A binder for the C-deglycosylation enzyme beta subunit of Microbacteriaceae faces a site of mixed chemistry. Much of the surface is loop, and it sets arginines and serines among tyrosines, isoleucines and a methionine. The problem is to cover the nonpolar groups without stripping water from polar ones that then find no partner.

The target sequence: MFDRYIIVENSLRNVEDGADIVGFAFEARCGYYRRLILSMVEELAVSVDGEAIPREDVALTVDGTSYSLEDMRTEYTVAWEFGDPATITVRRPGGLTAGPHELGLAEQLRISYIPVPHTPSTTQTQTVAA

The starting design, a minibinder of 92 residues: GREREKREIKRFISRTIRPYLRERGRNLEPDLENAVFEFFERFVTVTARARVNGKEAELIALFLKLDGKLVYLEALLKIDGIFHPVMEPQPV

In silico complex, binder last:
């Protein structure tokens, strides 16, 4: 239902730290039609060009604060609001080459009245600017 | 263990959730004796039949396991097919 919704179009870009490209980022949405407390987000699995990104290299920024996936497991005071994009940042020295890339995201969400985790996922092509 | 967590959750429902709702005009009467608990690696859920102001309802609550303790994340009252959130997260 929400699969194609979870990646914001035209948001893929490299991330710089001074003169270095240290990774890439894109915008993502909570894949269910309600706000989720961050500890309810069990997984954010990112892939690029078919390559899975290690969990430790993925972070989510909500309201200006960045959380590793491990940080999110115990964060119960912050919510990912429905309809509000959050930034997913991937640590990857050198980032991505300019041009098209296949970007994948799968979420795993604990929803209180659903006995199995909710798992929206999508893959789409986005372009990194030159 | 699981039995301690069940007791803590039932106590939290009785001593925190029920008074919170009562202050807001909702008299929650949950059937905690027959509540269904599900235990996951990081969470515990509880589902209980209930009445709210005499109407049939269902209480659904989600708790996070954190460092050997429980944190209440959310509760929903299902009344006439509609989910009503109850109160914000807090430690148990």
């Amino acid at each position: 239902m929400f699969d194609r919704y979870i990646i914001v179009e035209n948001s893929l870009r490299n991330v710089e730290d001074g003169a270095d490209i240290v990774g890439f980022a894109f915008e993502a949405r909570c894949g269910y039609y309600r706000r989720l407390i961050l500890s309810m987000v069990e997984e954010l699995a990112v892939s690029v060009d078919g390559e899975a990104i290690p969990r430790e290299d993925v972070a989510l920024t909500v309201d200006g604060t960045s959380y590793s996936l491990e940080d999110m497991r115990t964060e119960y005071t912050v919510a990912w609001e429905f309809g509000d994009p959050a930034t997913i940042t991937v640590r990857r020295p050198g980032g991505l080459t300019a041009g098209p890339h296949e970007l994948g995201l799968a979420e795993q969400l604990r929803i209180s009245y659903i006995p199995v985790p909710h798992t929206p996922s999508t893959t789409q092509t986005q372009t990194v600017a030159a | 263990g699981r039995e301690r967590e069940k007791r803590e959750i039932k106590r939290f429902i009785s001593r925190t959730i029920r008074p919170y709702l009562r202050e807001r005009g909702r008299n929650l009467e949950p059937d905690l004796e027959n509540a269904v608990f599900e235990f996951f690696e990081r969470f515990v859920t509880v589902t209980a039949r209930a009445r709210v102001n005499g109407k049939e309802a269902e209480l659904i609550a989600l708790f996070l396991k954190l460092d050997g303790k429980l944190v209440y994340l959310e509760a929903l009252l299902k009344i006439d097919g509609i989910f009503h959130p109850v109160m914000e997260p807090q430690p148990v």

Every structure and every effect on binding here is computed, not measured.

The binder presents the face of a β-sheet to the target, with further contacts from its loops. Each step makes one or more substitutions in the reference, the best design so far, and only an improvement is carried forward. Substituted residues always belong to the binder.

The first step is Pro85→Glu, at a strand position with no steady target contact. Relative to the reference, it makes the predicted interaction weaker. The variant cannot be placed on the target with confidence, so no contacts explain the loss.

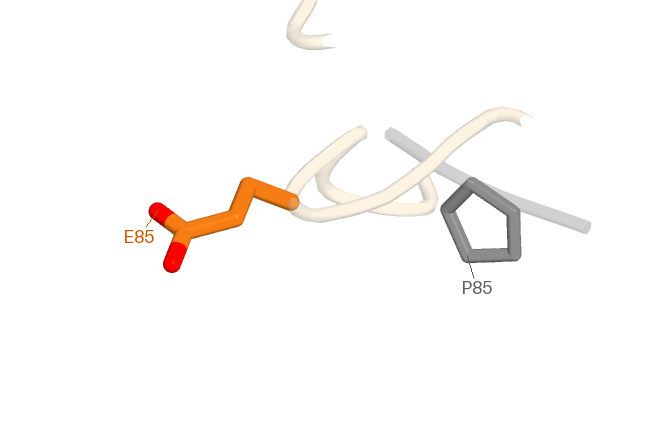
Pro85→Glu laid onto the reference pose, with the old side chain gray and the new one orange; target residues, blue in these close-ups, are too distant to appear. These views use one predicted model apiece and draw its polar contacts as dashes; the description keeps to bonds found in a majority of the models.

Leu64→Tyr and Glu88→Ile are evaluated together. Leu64, in the sheet, rests against target Ser39, and Glu88, in a loop, forms a salt bridge with target Arg35. The result is predicted to bind far more loosely, and it has no reliable bound arrangement. Crowding by the larger ring or loss of the charge pair could be responsible.

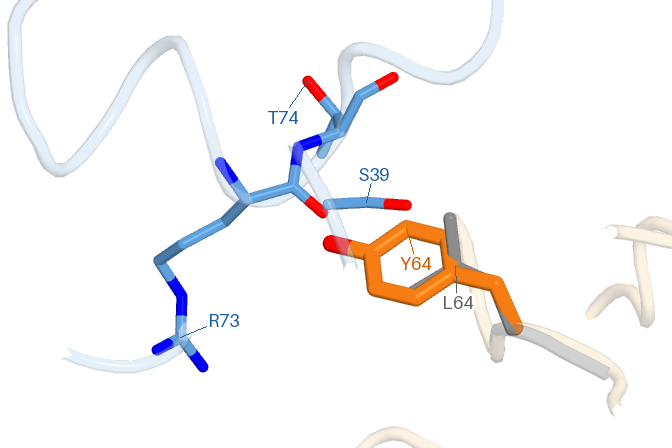
Leu64→Tyr laid onto the reference pose, near target Ser39, Arg73 and Thr74.

Leu62→Lys replaces a sheet residue that nestles against target Met40, Arg110 and Ser112. According to the prediction, the binder becomes far worse at holding the target. No trustworthy pose emerges, plausibly because a positive charge would be partly buried beside that arginine.

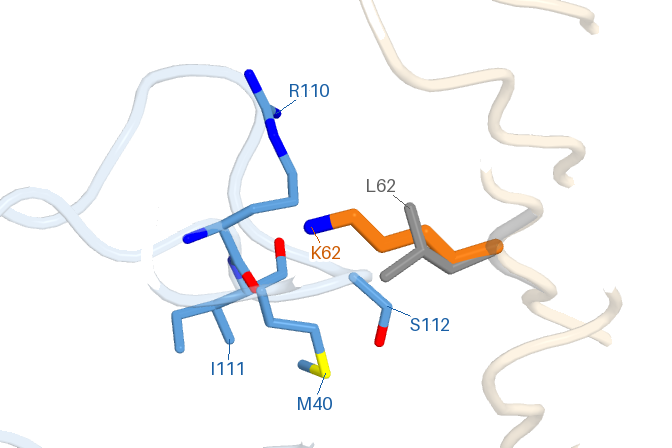
Leu62→Lys laid onto the reference pose, among target Met40, Arg110, Ile111 and Ser112.

Leu62→His, at the same leucine, gives a worse binder in the model. Its placement is again uncertain. Histidine is mostly neutral, but its rigid, polar ring is probably a poor stand-in for an aliphatic group.

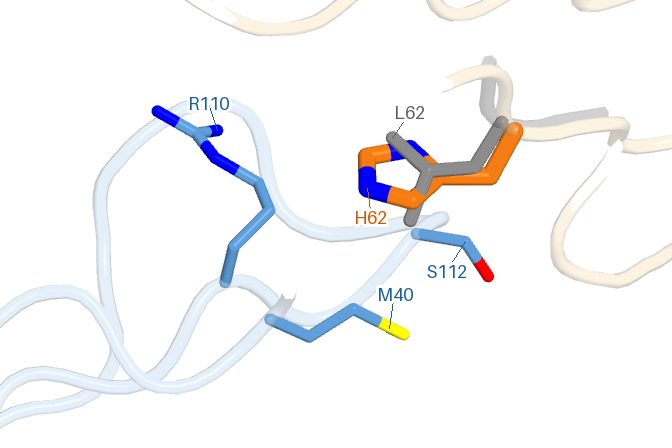
Leu62→His with target Met40, Arg110 and Ser112.

Phe40→Asp exchanges a loop residue that lies against target Arg110. Relative to the reference, the computed interaction is stronger, and the variant becomes the new reference. Asp40 only grazes the arginine, but binder Thr45 gains a hydrogen bond to it. A negative charge likely suits this neighborhood even without close contact.

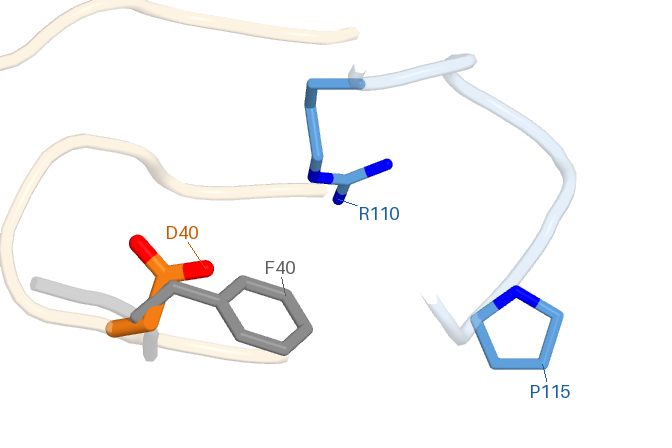
Phe40→Asp with target Arg110 and Pro115.

Next comes Lys6→Ala, at a helix position with no lasting target contact. The variant is predicted to bind about as tightly as the reference and is set aside. The alanine makes no contact either.

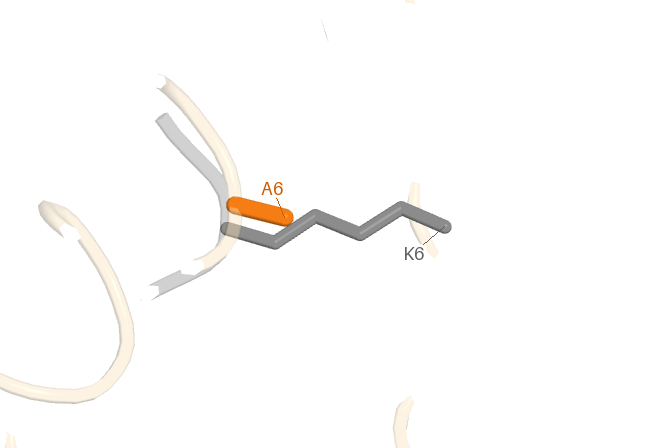
Lys6→Ala, with no target residue near enough to draw.

Leu62→Asp returns to the leucine that meets target Met40, Arg110 and Ser112. By the prediction, it leaves the binder worse at holding the target. The aspartate forms a salt bridge with Arg110 and a hydrogen bond with Ser112, and binder Leu73 settles against Met40. However, binder Arg42 loses a salt bridge to target Glu42, while binder Leu64 and Pro91 lose their packing against target Ser39 and Tyr76. The new polar bonds apparently do not repay the cost of dehydrating a carboxylate and disturbing the wider fit.

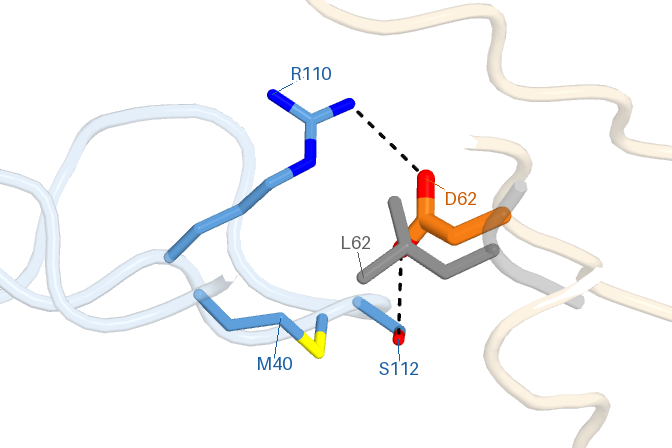
Leu62→Asp with target Met40, Arg110 and Ser112.

Leu64→Tyr and Val71→Met enlarge two sheet residues that touch target Ser39 and Tyr76, respectively. The modelled result is a far worse binder, with no dependable pose. Both pairs containing Tyr64 fare badly, which suggests too little room for the ring, although that substitution is not tested alone.

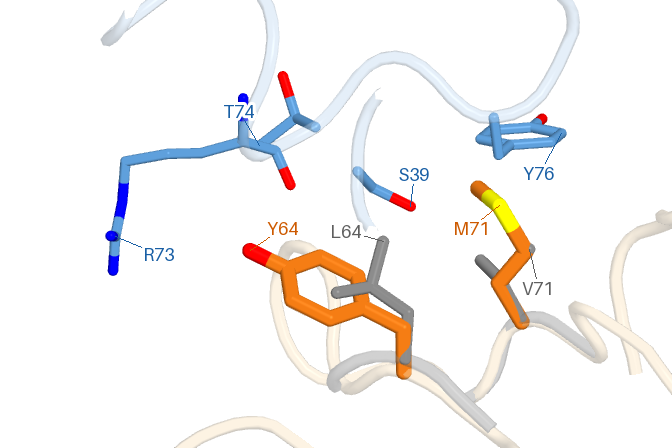
Leu64→Tyr and Val71→Met laid onto the reference pose, with target Ser39, Arg73, Thr74 and Tyr76.

Arg42→Leu comes with Leu66→Pro. From its loop, binder Arg42 hydrogen-bonds to the backbone of target Ser39 and Arg73, pairs with target Glu42, and lies against Arg73 despite their like charges. Leu66, in the sheet, covers target Thr74 and Tyr76. Together the substitutions make the predicted interaction far weaker. Leu42 retains only packing against Arg73, and Pro66 only against Thr74. New contacts appear elsewhere, including a salt bridge from binder Glu41 to target Arg73, but binder Thr45, Glu88 and Pro91 lose theirs, and binder Asp40 nears the like charge of target Glu42. Lost hydrogen bonds and a strand distorted by proline may both contribute.

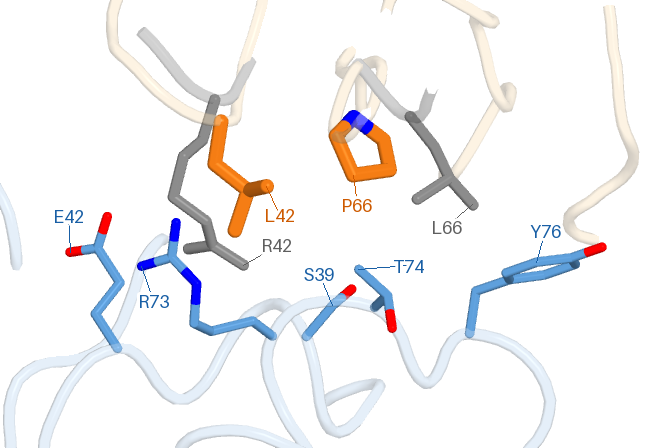
Arg42→Leu and Leu66→Pro with target Ser39, Glu42, Arg73, Thr74 and Tyr76.

The next pair is Lys69→Arg and Pro89→Ala. The strand lysine has no steady partner, whereas the loop proline leans on target Ile37. Computed binding is about as tight as before, and the reference stands. Arg69 also finds no partner, and Ala89 just brushes target Ile37 and Tyr76, so the proline's packing seems to matter little.

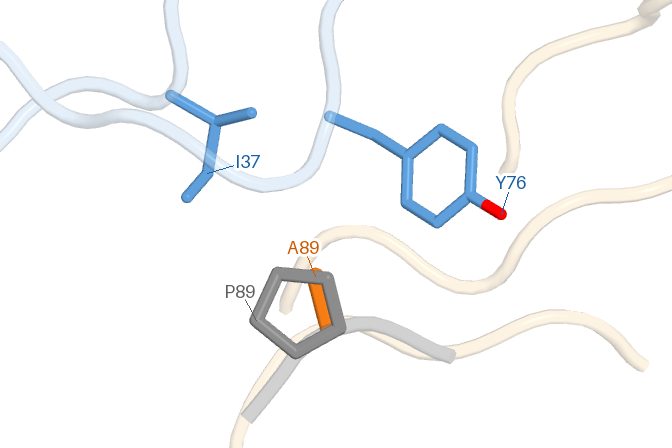
Pro89→Ala with target Ile37 and Tyr76.

Glu33→Asp and Glu38→Met alter a loop and a strand position, neither in steady contact with the target. According to the prediction, the binder becomes better at holding the target, and both enter the reference. Asp33 remains out of contact, Met38 skims target Pro115, and binder Glu74 gains a hydrogen bond to the backbone of target Ser112. The sheet may sit more favorably, but neither substitution can be credited alone.

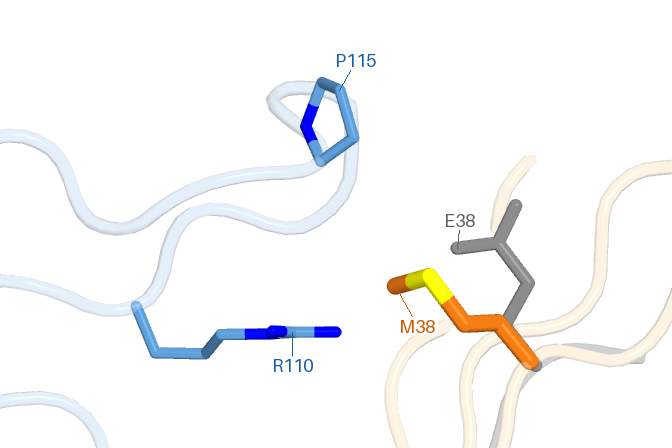
Glu38→Met with target Arg110 and Pro115.

Glu88→Asp shortens the loop residue paired with target Arg35. The prediction is a better binder, which becomes the reference. The salt bridge persists, so the contacts do not account for the gain; perhaps the shorter chain gives up less freedom in forming it.

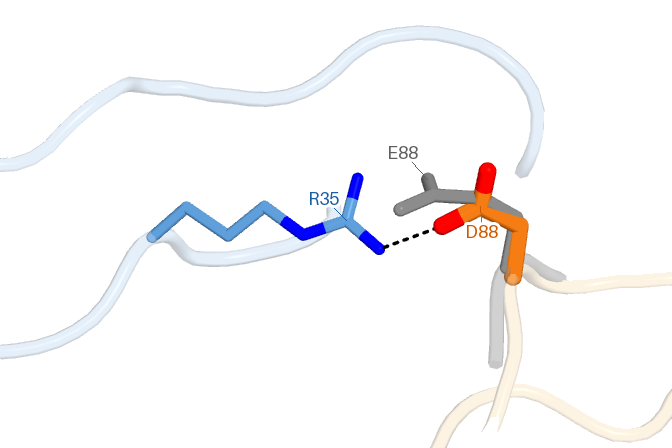
Glu88→Asp with target Arg35.

Phe63→Tyr adds a hydroxyl to a strand residue without a steady target contact. Relative to the reference, the modelled interaction is neither clearly stronger nor weaker, and the change is not kept. Tyr63 is equally uninvolved, probably because side chains alternate along a strand and this one points away from the binding face.

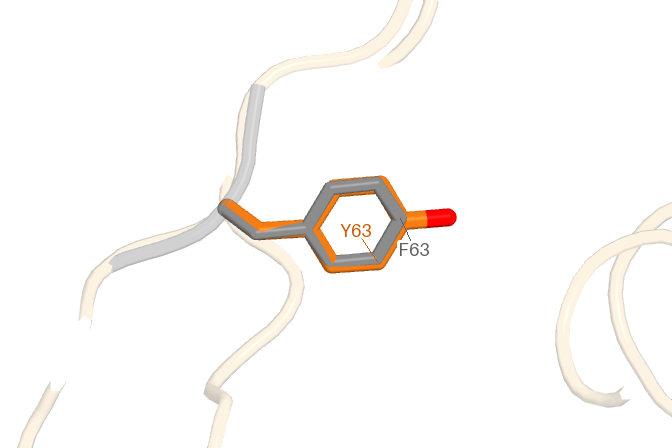
Phe63→Tyr, with no target residue in drawing range.

Asn27→Asp concerns a loop residue that does not engage the target. The variant is expected to bind about as tightly as the reference, which stays. Asp27 gains no contact, suggesting that added negative charge needs a partner to be useful.

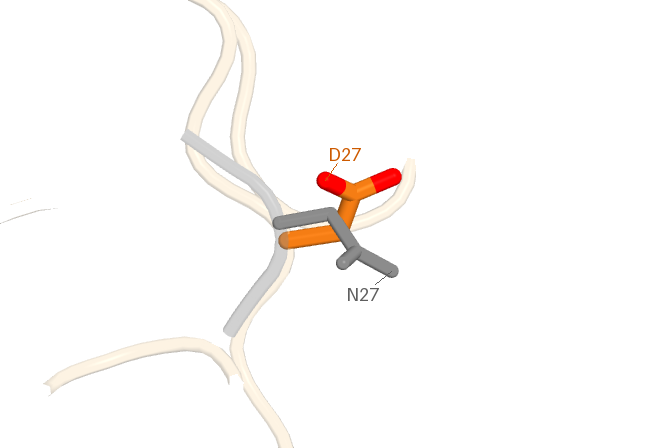
Asn27→Asp, with no target residue close enough to show.

Leu73→Arg replaces a sheet residue in light contact with target Ile37, Ser39, Met40 and Tyr76. In the prediction, the binder holds the target far less well, and no convincing complex is obtained. The leucine's light contacts probably mark an enclosed, largely nonpolar space that cannot take a long, charged side chain.

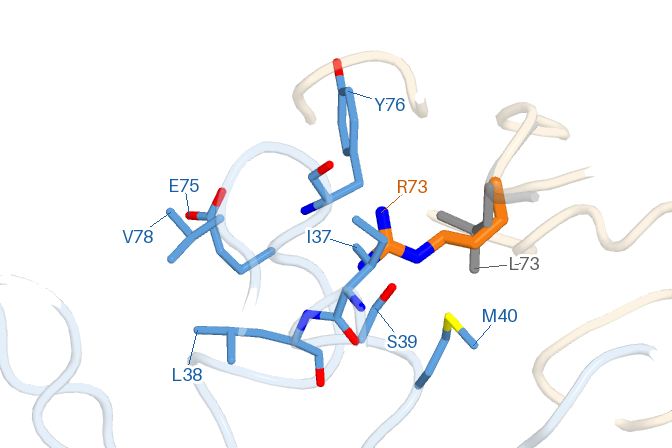
Leu73→Arg laid onto the reference pose, among target residues including Ile37, Ser39, Met40 and Tyr76.

Leu76→Tyr, at a sheet residue resting on target Tyr113, brings essentially no change in predicted binding and is not retained. The new ring keeps that contact and reaches target Arg34, while binder Glu74 meets target Met40. The position seems to have room to spare, but the extra contact brings no evident reward.

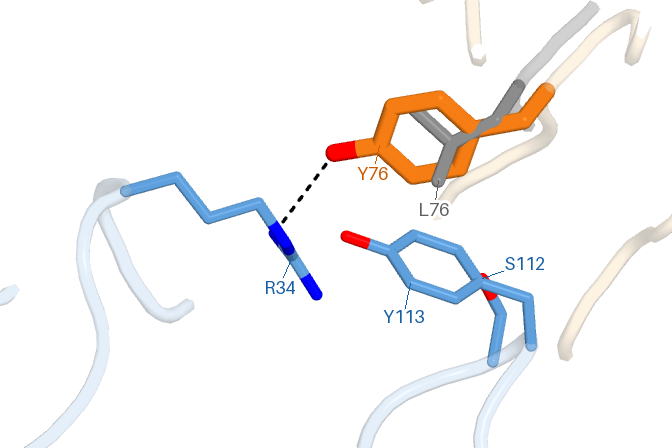
Leu76→Tyr with target Arg34, Ser112 and Tyr113.

Asp88→Gly and Pro89→Ala trim the loop residues that engage target Arg35 and Ile37, respectively. Relative to the reference, the computed interaction is weaker. The salt bridge disappears, and Ala89 makes only glancing contact with target Ile37 and Tyr76. Since Pro89→Ala is tolerated in an earlier pair, the likelier cause is the glycine, through lost charge or a more flexible loop.

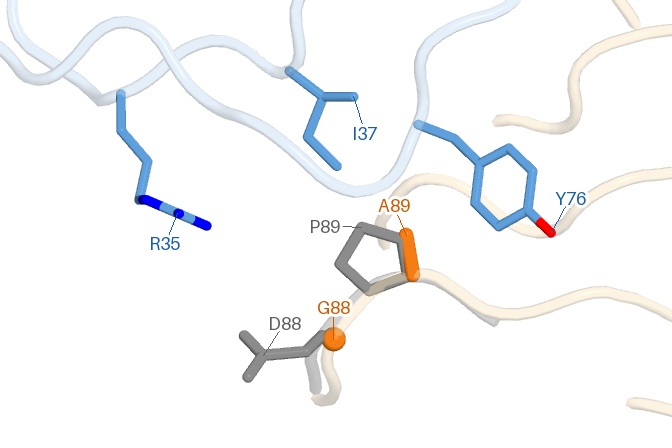
Asp88→Gly and Pro89→Ala with target Arg35, Ile37 and Tyr76.

Tyr72→Val is evaluated at a strand position with no steady target contact. The result is predicted to be a tighter binder and becomes the reference. Val72 makes no contact itself, but binder Leu73 now presses against target Met40 and binder Glu74 hydrogen-bonds to target Tyr32, although binder Arg42 loses its salt bridge to target Glu42. Valine favors β-strands and may act indirectly by positioning its neighbors.

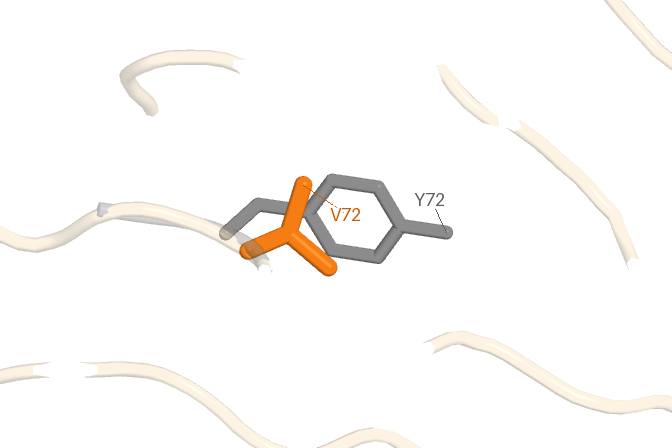
Tyr72→Val, with no target residue near enough to appear.

The best design overall carries Glu33→Asp, Glu38→Met, Phe40→Asp, Tyr72→Val and Glu88→Asp. It is predicted to bind far better than the starting design, through a confidently modelled interface in which Asp40 now forms a salt bridge with target Arg110.

Its sequence: GREREKREIKRFISRTIRPYLRERGRNLEPDLDNAVFMFDERFVTVTARARVNGKEAELIALFLKLDGKLVVLEALLKIDGIFHPVMDPQPV

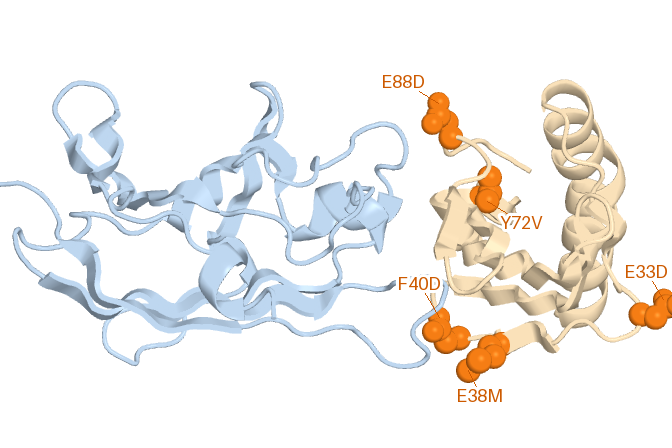
The whole final complex, with the target pale blue, the binder pale orange and the side chains that differ from the start as orange spheres.

The predictions favor a binder with a nonpolar center and acidic groups in the surrounding loops. In the sheet, leucines at 62, 64 and 73 suit the surface around target Ser39 and Met40. In the modelled complex, binder Leu66, Val71 and Pro91 cover target Tyr76, and binder Ile60, Leu76 and Phe83 cover target Tyr113. Aspartates are favored at binder positions 40 and 88, opposite target Arg110 and Arg35. Hydrogen bonds complete the fit, from binder Glu74 to target Tyr32 and Ser112 and from binder Arg42 to the target backbone. Away from direct contact, valine is preferred to tyrosine at binder position 72, and proline to glutamate at 85.

The predictions disfavor polar or charged side chains at binder position 62, even one that forms a salt bridge, and arginine at 73. On the less certain evidence of paired substitutions, they also argue against tyrosine at 64, against removing the acid at 88, and against combining the loss of Arg42 with a proline at 66.